The target is a regulatory protein of the GntR family from Streptomyces, possibly a single domain of it. The site consists mainly of helices, with adjoining loops and a little strand.

Target sequence: MPENKYDRPAHLKAIRMPGATTRNVARAREEFVRHIREGLADKRYTFGDILPTVTELRAQYAVPEDEIDSAIRELRTGGLLQLHDEYRDTYFLDPGADHHVKPEEREDLAQRVRKLEALCHDLAARVEALEGRAGWPGEARRRND

The binder is an antibody Fv with a heavy chain (HC) and a light chain (LC), each numbered sequentially.

Starting design: VH: QVQLQESGPGLVAPSQSLSITCTVSGFSLTSNNINWVRQPPGKGLEWLGMILSDGETYYNSALKSRLSISKDNSKSQVFLKMNSLHTDDTARYYCARIYANALDYWGQGTTVTVSS VL: DIVLTQSPASLSASVGETVTITCRASGNIGTVLAWYQQKQGKSPQLLVYYASNLADGVPSRFSGSGSGTQYSLKINSLQPDDFGSYYCQHSNLTITFGGGTKLEIK

Predicted complex (target, then binder):
Amino acid sequence: MPENKYDRPAHLKAIRMPGATTRNVARAREEFVRHIREGLADKRYTFGDILPTVTELRAQYAVPEDEIDSAIRELRTGGLLQLHDEYRDTYFLDPGADHHVKPEEREDLAQRVRKLEALCHDLAARVEALEGRAGWPGEARRRND
Amino acid sequence: QVQLQESGPGLVAPSQSLSITCTVSGFSLTSNNINWVRQPPGKGLEWLGMILSDGETYYNSALKSRLSISKDNSKSQVFLKMNSLHTDDTARYYCARIYANALDYWGQGTTVTVSS
Amino acid sequence: DIVLTQSPASLSASVGETVTITCRASGNIGTVLAWYQQKQGKSPQLLVYYASNLADGVPSRFSGSGSGTQYSLKINSLQPDDFGSYYCQHSNLTITFGGGTKLEIK
């Protein structure tokens, strides 16, 4: 069954990107793609790491939105980024391996973790509603949930 | 372990349509892209198209008008359809997974002969 | 679209020799280039990705190099099992293959 997508939660931190070293748009776009490719090849990313928003990437690399969208599409077709199925406008980096998970399980695991995050988000909203009705003290959402 | 396996009709008449199924195991189609590649007898490799984890598709521009790629995530199957066959479409057809811009796992391929 | 031109189209060599196969791209491909080996009657197998990274299980006598538009696959100390066809490949939104190089025993 289709699932509703949620806004990206504030606690879900994106990877840090170094930004462009040039004002030339074509070269800055190339730097963005290379930074992702090299980070994955150097095993600097882990399961669950997500890409900064398009707005953040536009600012960091000084390139138009359509150039960022094009670069993301290039990275997706290469298998380096996957579209998050629970959060709007969210891409996760595919590190290719997980030393603690069997090969046939690790790619499916990323999808299952993302679904669990969405469920936790929904449950937190339901708990807040119930605590409001019952007069229970609310709790601040934990940053890393 | 990662496996891909193609299943096709073997012999098909010209002007008809080709349908091939790629069945995968050891990974999920919801987090992986699948590519189709063919190889005519004694010739090189020709990329046909791909389907991304979310269902978006890309095709070889020379063949795009005749190709359709789809999938069923729950059955772990990817489908290739090619219309308006001619004898030049005789080839071994492969499906393959992509990671790091490279096709890291391939099926064994299935031979399709287009002949009257 | 990027066109990959492999050379030579065929190559004869003896066991123990060192050979180099080249792949020229019609435009800069930023080291996004893979190499495959295909033995007669078998599926292709990945040898190298991103121009110079060996795939798992590939013997160290294989090496890839290059940048920009010029790439090479080098095979040191050829073994009987190395004879077959070799393809380069580039990936962007779409995928293209080189025309192939057939490596035959002399």

The site includes the target's helical residues Arg34, Arg37, Leu40, Arg73, Glu74 and Arg76 to Gly78, along with Leu80, Gln82 and the loop around Asp94. Binder residues always carry HC or LC, and unlabelled residues are the target's. All structures and binding effects here are computed predictions, not measurements.

Problem. What follows from HC N33V/S53R, in CDR-H1 and CDR-H2?

Solution. The variant scores far below the starting design, which remains the current lead. HC Asn33 hydrogen-bonds to the backbone of Arg76, which a valine side chain cannot do, and HC Ser53 only grazes Gln82. The variant has no reliable pose, so either the missing bond or the bulky arginine could be responsible.

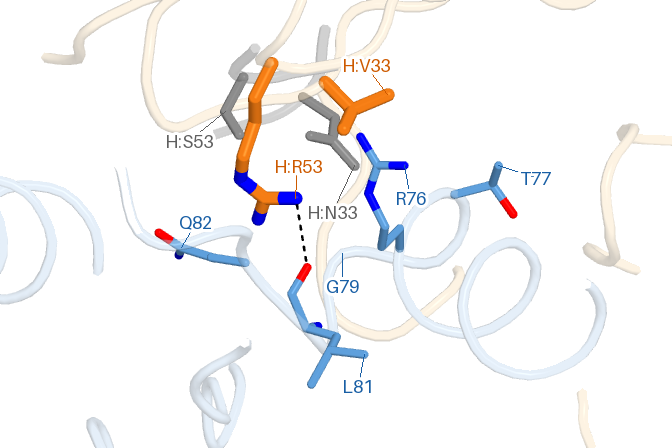
HC N33V/S53R near target Arg76, Thr77 and Gln82, with old side chains gray, new ones orange and target residues blue. Only one of the repeated predictions is pictured each time, with dashes for its possible hydrogen bonds; a bond that most other predictions lack is treated as absent in the text.

Problem. How does LC N92S, in CDR-L3, fare?

Solution. The change is predicted to be harmful and is dropped. Like the asparagine, LC Ser92 rests against Glu74, and its backbone adds a hydrogen bond to Thr77. These contacts do not explain the decline.

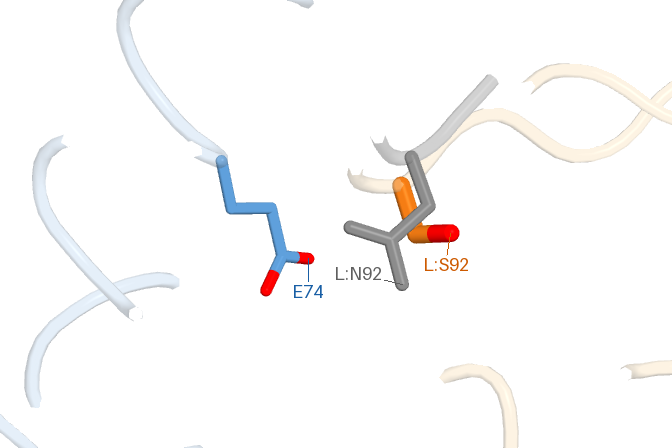
LC N92S beside target Glu74.

Problem. What does HC S31D/Y58R (CDR-H1 and CDR-H2) do together with LC N53Q (CDR-L2)?

Solution. The combination scores level with the current lead and is not kept. HC Asp31 gains a backbone hydrogen bond to Gln82 but lies near the similarly charged Glu107. HC Arg58 trades tyrosine's packing against Arg73 and Thr77 for a hydrogen bond to Thr77, bringing positive charge close to Arg73 and Arg76. LC Gln53 loses a faint contact with Ala41. New bonds and repulsion may cancel.

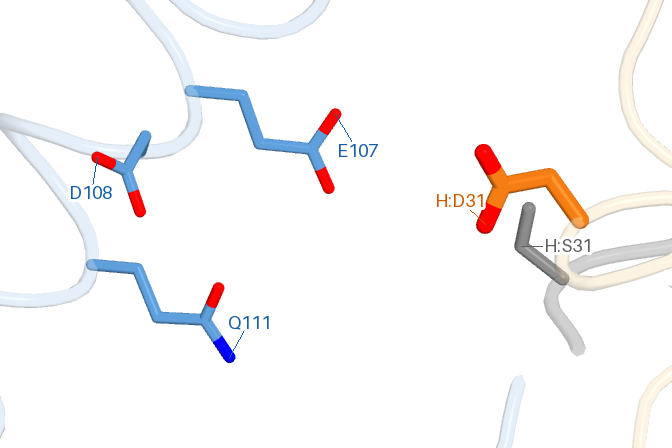
HC S31D with target Glu107, Asp108 and Gln111.

Problem. This step joins HC N101D, in CDR-H3, with LC N92S/L93F, in CDR-L3. What happens?

Solution. The modelled interface improves, and this becomes the current lead. HC Asp101 keeps the backbone bond to Gly78, gains a salt bridge with Arg37 and touches Leu80. LC Ser92 hydrogen-bonds to Glu74 and Thr77, while LC Phe93 lies against Arg73 and Glu74 as leucine did. The pose shifts, and HC Asn33 gains a bond to the Thr77 backbone as HC Glu56 loses its bridge to Arg76. Pairing with Arg37 is a plausible cause, but this step does not isolate it.

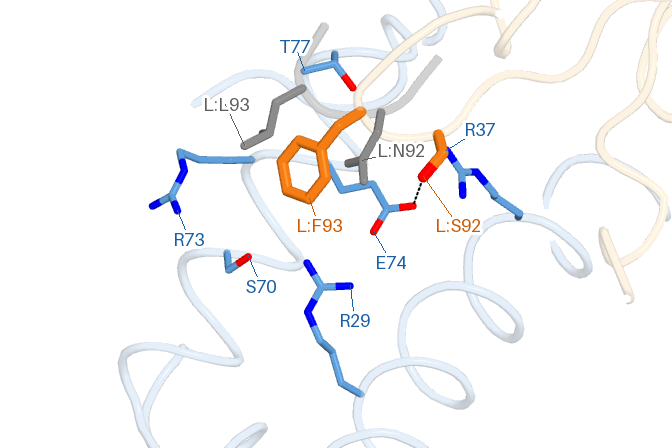
LC N92S/L93F near target Arg73, Glu74 and Thr77.

Problem. What is the effect of placing an acid in CDR-L1 with LC G30D?

Solution. It is predicted to be harmless but no help, so the current lead stands. LC Gly30 only brushes Glu38, whereas aspartate forms a salt bridge with Arg34. Other contacts come and go, and the cost of stripping water from the charges may offset their attraction.

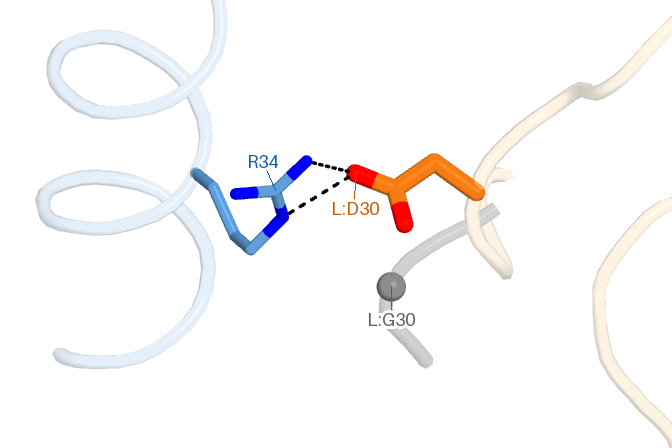
LC G30D beside target Arg34.

Problem. How does the design respond to LC I95V, in CDR-L3?

Solution. It scores about the same, and the change is not adopted. Neither side chain makes lasting contact with the target, so trimming a carbon here probably matters little.

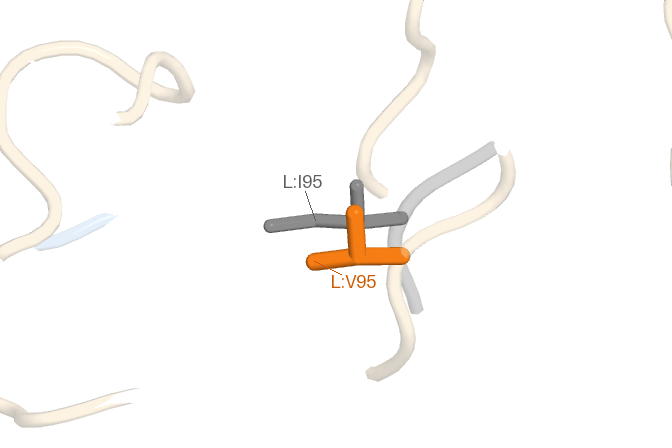
LC I95V, with no target residue near enough to draw.

Problem. What comes of HC L52R/S53H, in CDR-H2?

Solution. The modelled interface deteriorates sharply, and the pair is discarded. HC Leu52 sits against Arg76 and Thr77, with HC Ser53 at the fringe. No dependable pose emerges for the variant, but replacing a hydrophobic contact with positive charge beside Arg76 could be costly.

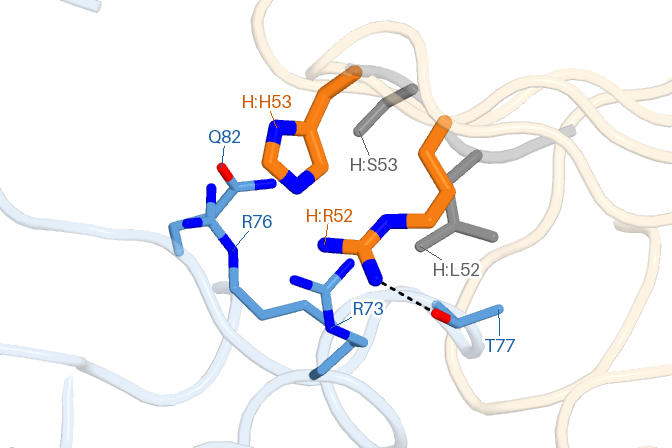
HC L52R/S53H near target Arg73, Arg76, Thr77 and Gln82.

Problem. HC D101K reverses a charge in CDR-H3. Where does it score?

Solution. Far below the current lead, which is retained. HC Asp101 pairs with Arg37, so lysine would presumably turn attraction into repulsion. That is an inference, since the variant cannot be placed with confidence.

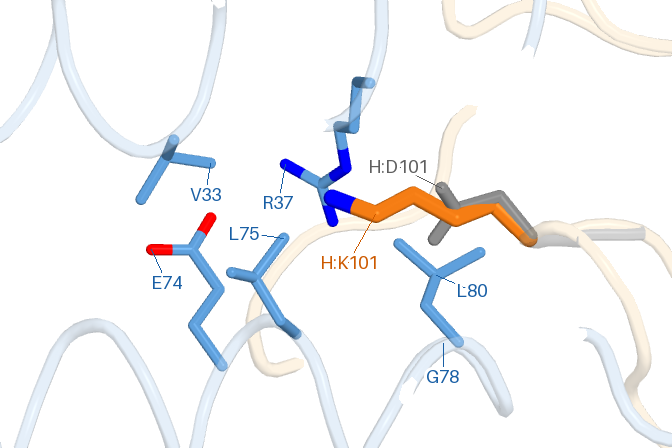
HC D101K laid onto the earlier pose, near target Arg37, Gly78 and Leu80.

Problem. What results from HC N33S/L52H with LC S91E, in CDR-L3?

Solution. The set is predicted to be very harmful and is dropped. It alters HC Asn33 and HC Leu52, which both engage Arg76 and Thr77, and enlarges LC Ser91, which skims Arg37 and Gly78. Without a trustworthy pose, the blame cannot be divided.

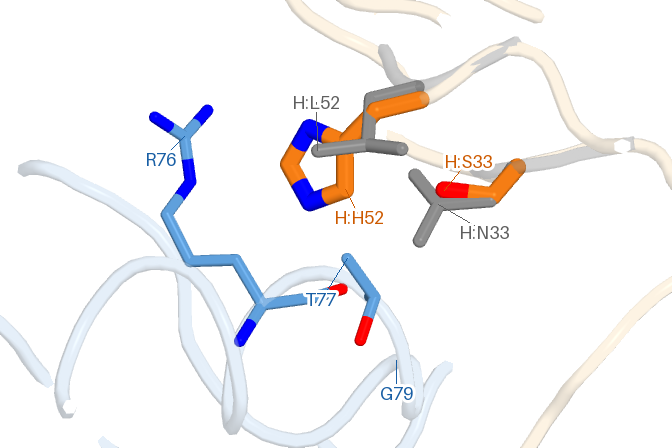
HC N33S/L52H laid onto the earlier pose, near target Arg76, Thr77 and Gly79.

Problem. HC L52F and LC G30F each introduce an aromatic ring. How do they fare together?

Solution. They score far below the current lead and are not kept. HC Phe52 still meets Arg76 and Thr77, and LC Phe30 reaches Arg34. However, Thr77 loses its hydrogen bond from HC Asn33 and its packing with HC Tyr58. The larger HC residue may disturb its neighbours, though other contacts are gained and neither change is tested alone.

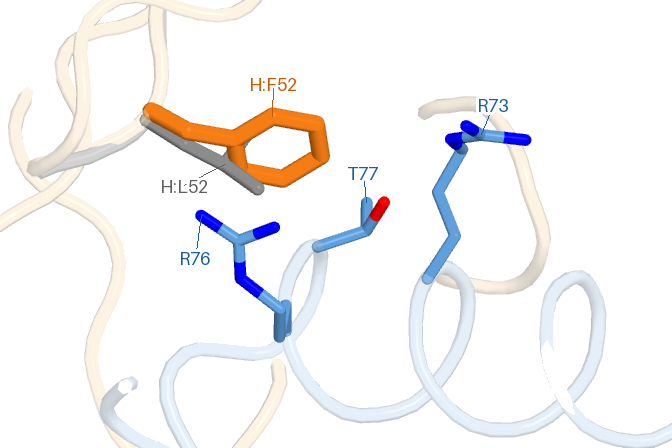
HC L52F near target Arg73, Arg76 and Thr77, with the old binder laid onto the new pose.

Problem. What does LC G30D/T31N do in CDR-L1?

Solution. The pair scores above the current lead and replaces it. LC Asp30 again bridges to Arg34, HC Glu56 regains Arg76, and the pose shifts. Since LC G30D alone is neutral, LC Asn31 appears to make the difference, although neither it nor threonine steadily touches the target. The contacts do not reveal why; an effect on loop shape is possible.

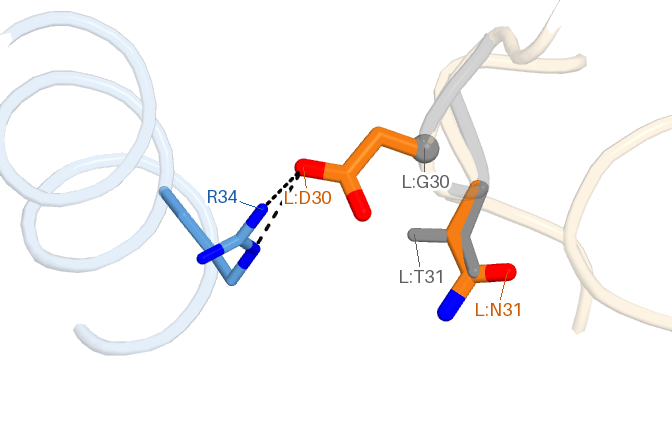
LC G30D/T31N near target Arg34, with the old binder laid onto the new pose.

Problem. HC A100L enlarges a side chain in CDR-H3. What follows?

Solution. The change is predicted to be helpful and is carried forward. Alanine offers only a backbone hydrogen bond to Gly78. HC Leu100 preserves it and reaches Leu40 and Leu80, and covering these hydrophobic side chains probably explains the gain.

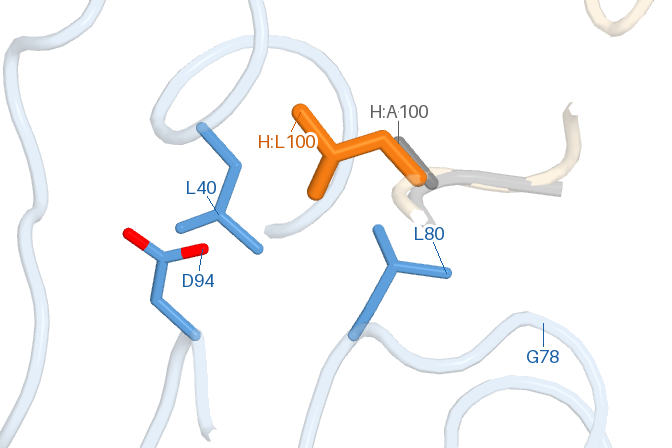
HC A100L among target Leu40, Gly78 and Leu80.

Problem. What does leucine do in CDR-H1, as HC N33L?

Solution. The modelled interface deteriorates greatly, so asparagine stays. Leucine is similar in size but cannot hydrogen-bond through its side chain to the backbone of Arg76 and Thr77. No reliable pose is found, yet this lone change suggests that the amide matters.

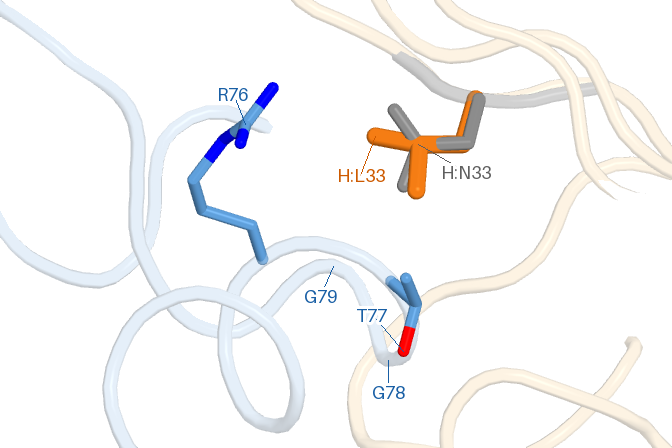
HC N33L laid onto the earlier pose, beside target Arg76, Thr77 and Gly78.

Problem. How does HC R97W/D101Y, in CDR-H3, compare with the current lead?

Solution. It scores below the lead and is set aside. In a shifted pose, HC Trp97 touches Pro103 in place of arginine's bond to the Gly96 backbone. HC Tyr101 lies against Arg37, Gly78 and Leu80 but reduces the Arg37 salt bridge to a hydrogen bond. The added packing apparently does not repay the polar losses.

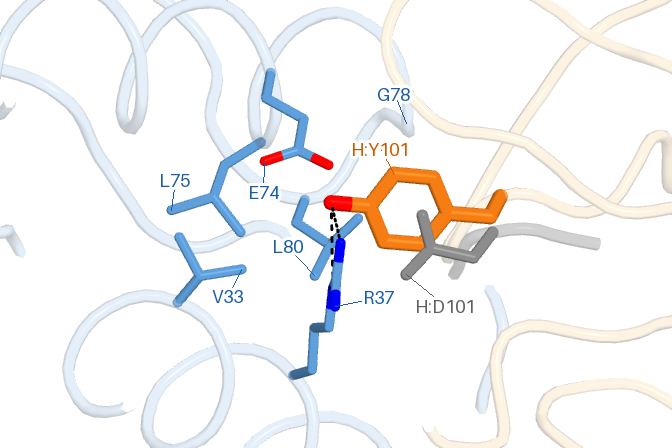
HC D101Y near target Arg37, Gly78 and Leu80.

Problem. What is the outcome of HC S31V/Y99L/D101S, spanning CDR-H1 and CDR-H3?

Solution. These changes are predicted to be strongly harmful, and none is kept. HC Leu99 retains tyrosine's contact with Gly96 but loses Ala97 and the hydrogen bond to Asp94. HC Ser101 bonds to Arg37 without a complementary charge. HC Val31 gains contacts with Gln82 and His100, seemingly too little to compensate.

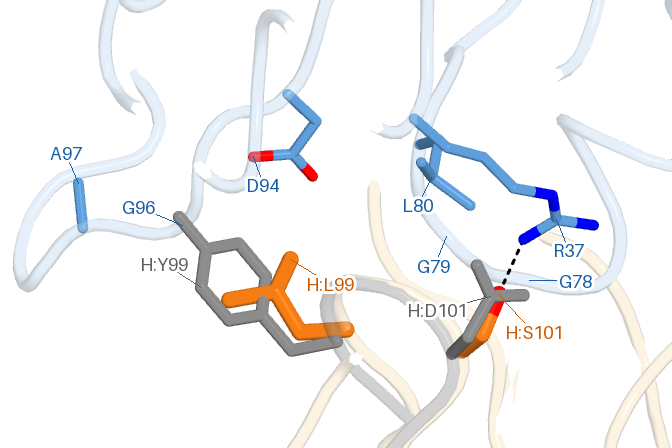
HC Y99L/D101S near target Arg37, Asp94, Gly96 and Ala97.

Problem. What happens when CDR-H2 receives HC L52M/D54R/G55R?

Solution. The modelled interface neither improves nor deteriorates appreciably, and the current lead stays. HC Met52 covers Arg76 and Thr77 as leucine does. HC Arg54 gives up aspartate's salt bridge with Arg76 but finds Asn4, Leu83 and the His84 backbone, which may compensate. HC Arg55, like glycine, makes no stable contact.

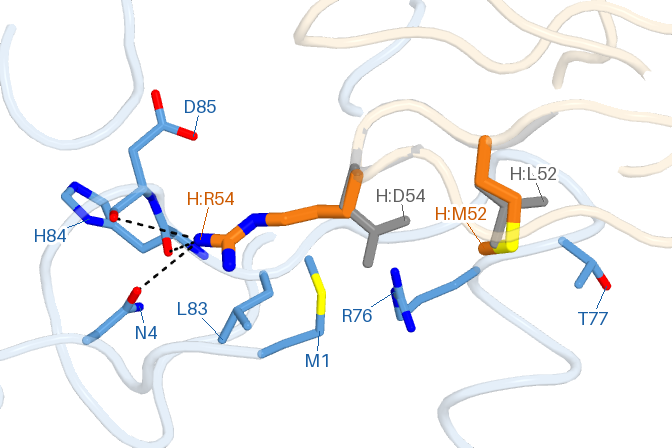
HC L52M/D54R with target Asn4, Arg76, Thr77, Leu83 and His84.

Problem. HC L100A/D101N with LC D30G restores the starting residues at those positions. What is the result?

Solution. The variant scores below the current lead and is not adopted. The pose shifts, HC Ala100 no longer reaches Leu40 and Leu80, HC Asn101 holds Arg37 by a hydrogen bond only, and LC Gly30 loses Arg34. The backbone bonds to Gly78 survive, suggesting that the removed side chains matter as a group.

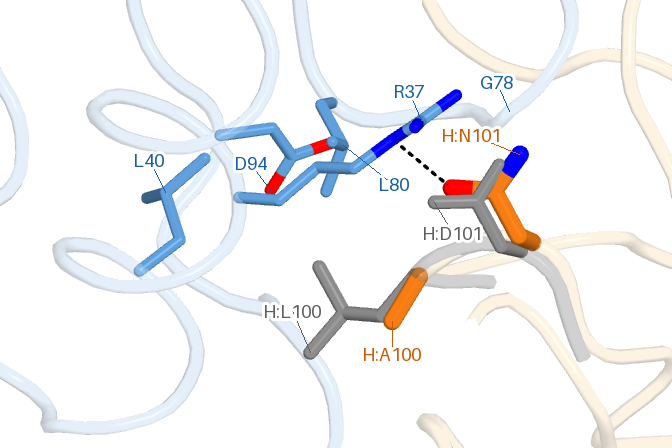
HC L100A/D101N near target Arg37, Leu40, Gly78 and Leu80.

The best design overall carries HC A100L/N101D and LC G30D/T31N/N92S/L93F. It scores far above the start, and its interface is predicted with confidence.

Final design: VH: QVQLQESGPGLVAPSQSLSITCTVSGFSLTSNNINWVRQPPGKGLEWLGMILSDGETYYNSALKSRLSISKDNSKSQVFLKMNSLHTDDTARYYCARIYLDALDYWGQGTTVTVSS VL: DIVLTQSPASLSASVGETVTITCRASGNIDNVLAWYQQKQGKSPQLLVYYASNLADGVPSRFSGSGSGTQYSLKINSLQPDDFGSYYCQHSSFTITFGGGTKLEIK

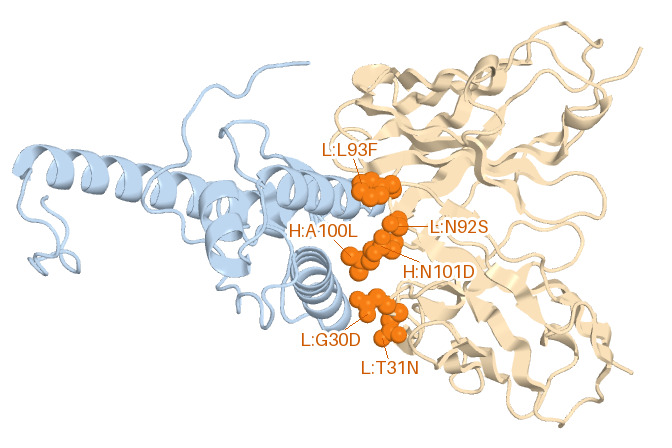
The whole final complex, with the target pale blue, the binder pale orange and side chains that differ from the start as orange spheres.

The predictions favor a binder centred on the target's Arg76 to Gly78. HC Asn33 supplies an amide for the backbone there, HC position 52 suits a non-aromatic hydrophobic residue such as leucine or methionine, and the CDR-H3 backbone bonds to Gly78. Nearby, they favor leucine at HC 100 against Leu40 and Leu80, aspartate at HC 101 opposite Arg37, and probably tyrosine at HC 99 by Asp94. On the light chain, LC Asp30 facing Arg34 is favored together with LC Asn31, while LC Ser92 and LC Phe93, by Glu74, are supported only in combination with HC Asp101.

The predictions argue against a hydrophobic residue at HC 33 and positive charge at HC 101. From combined changes only, they also disfavor rings or arginine at HC 52 and neutral residues at HC 101. An extra hydrogen bond or salt bridge does not by itself ensure stronger predicted binding.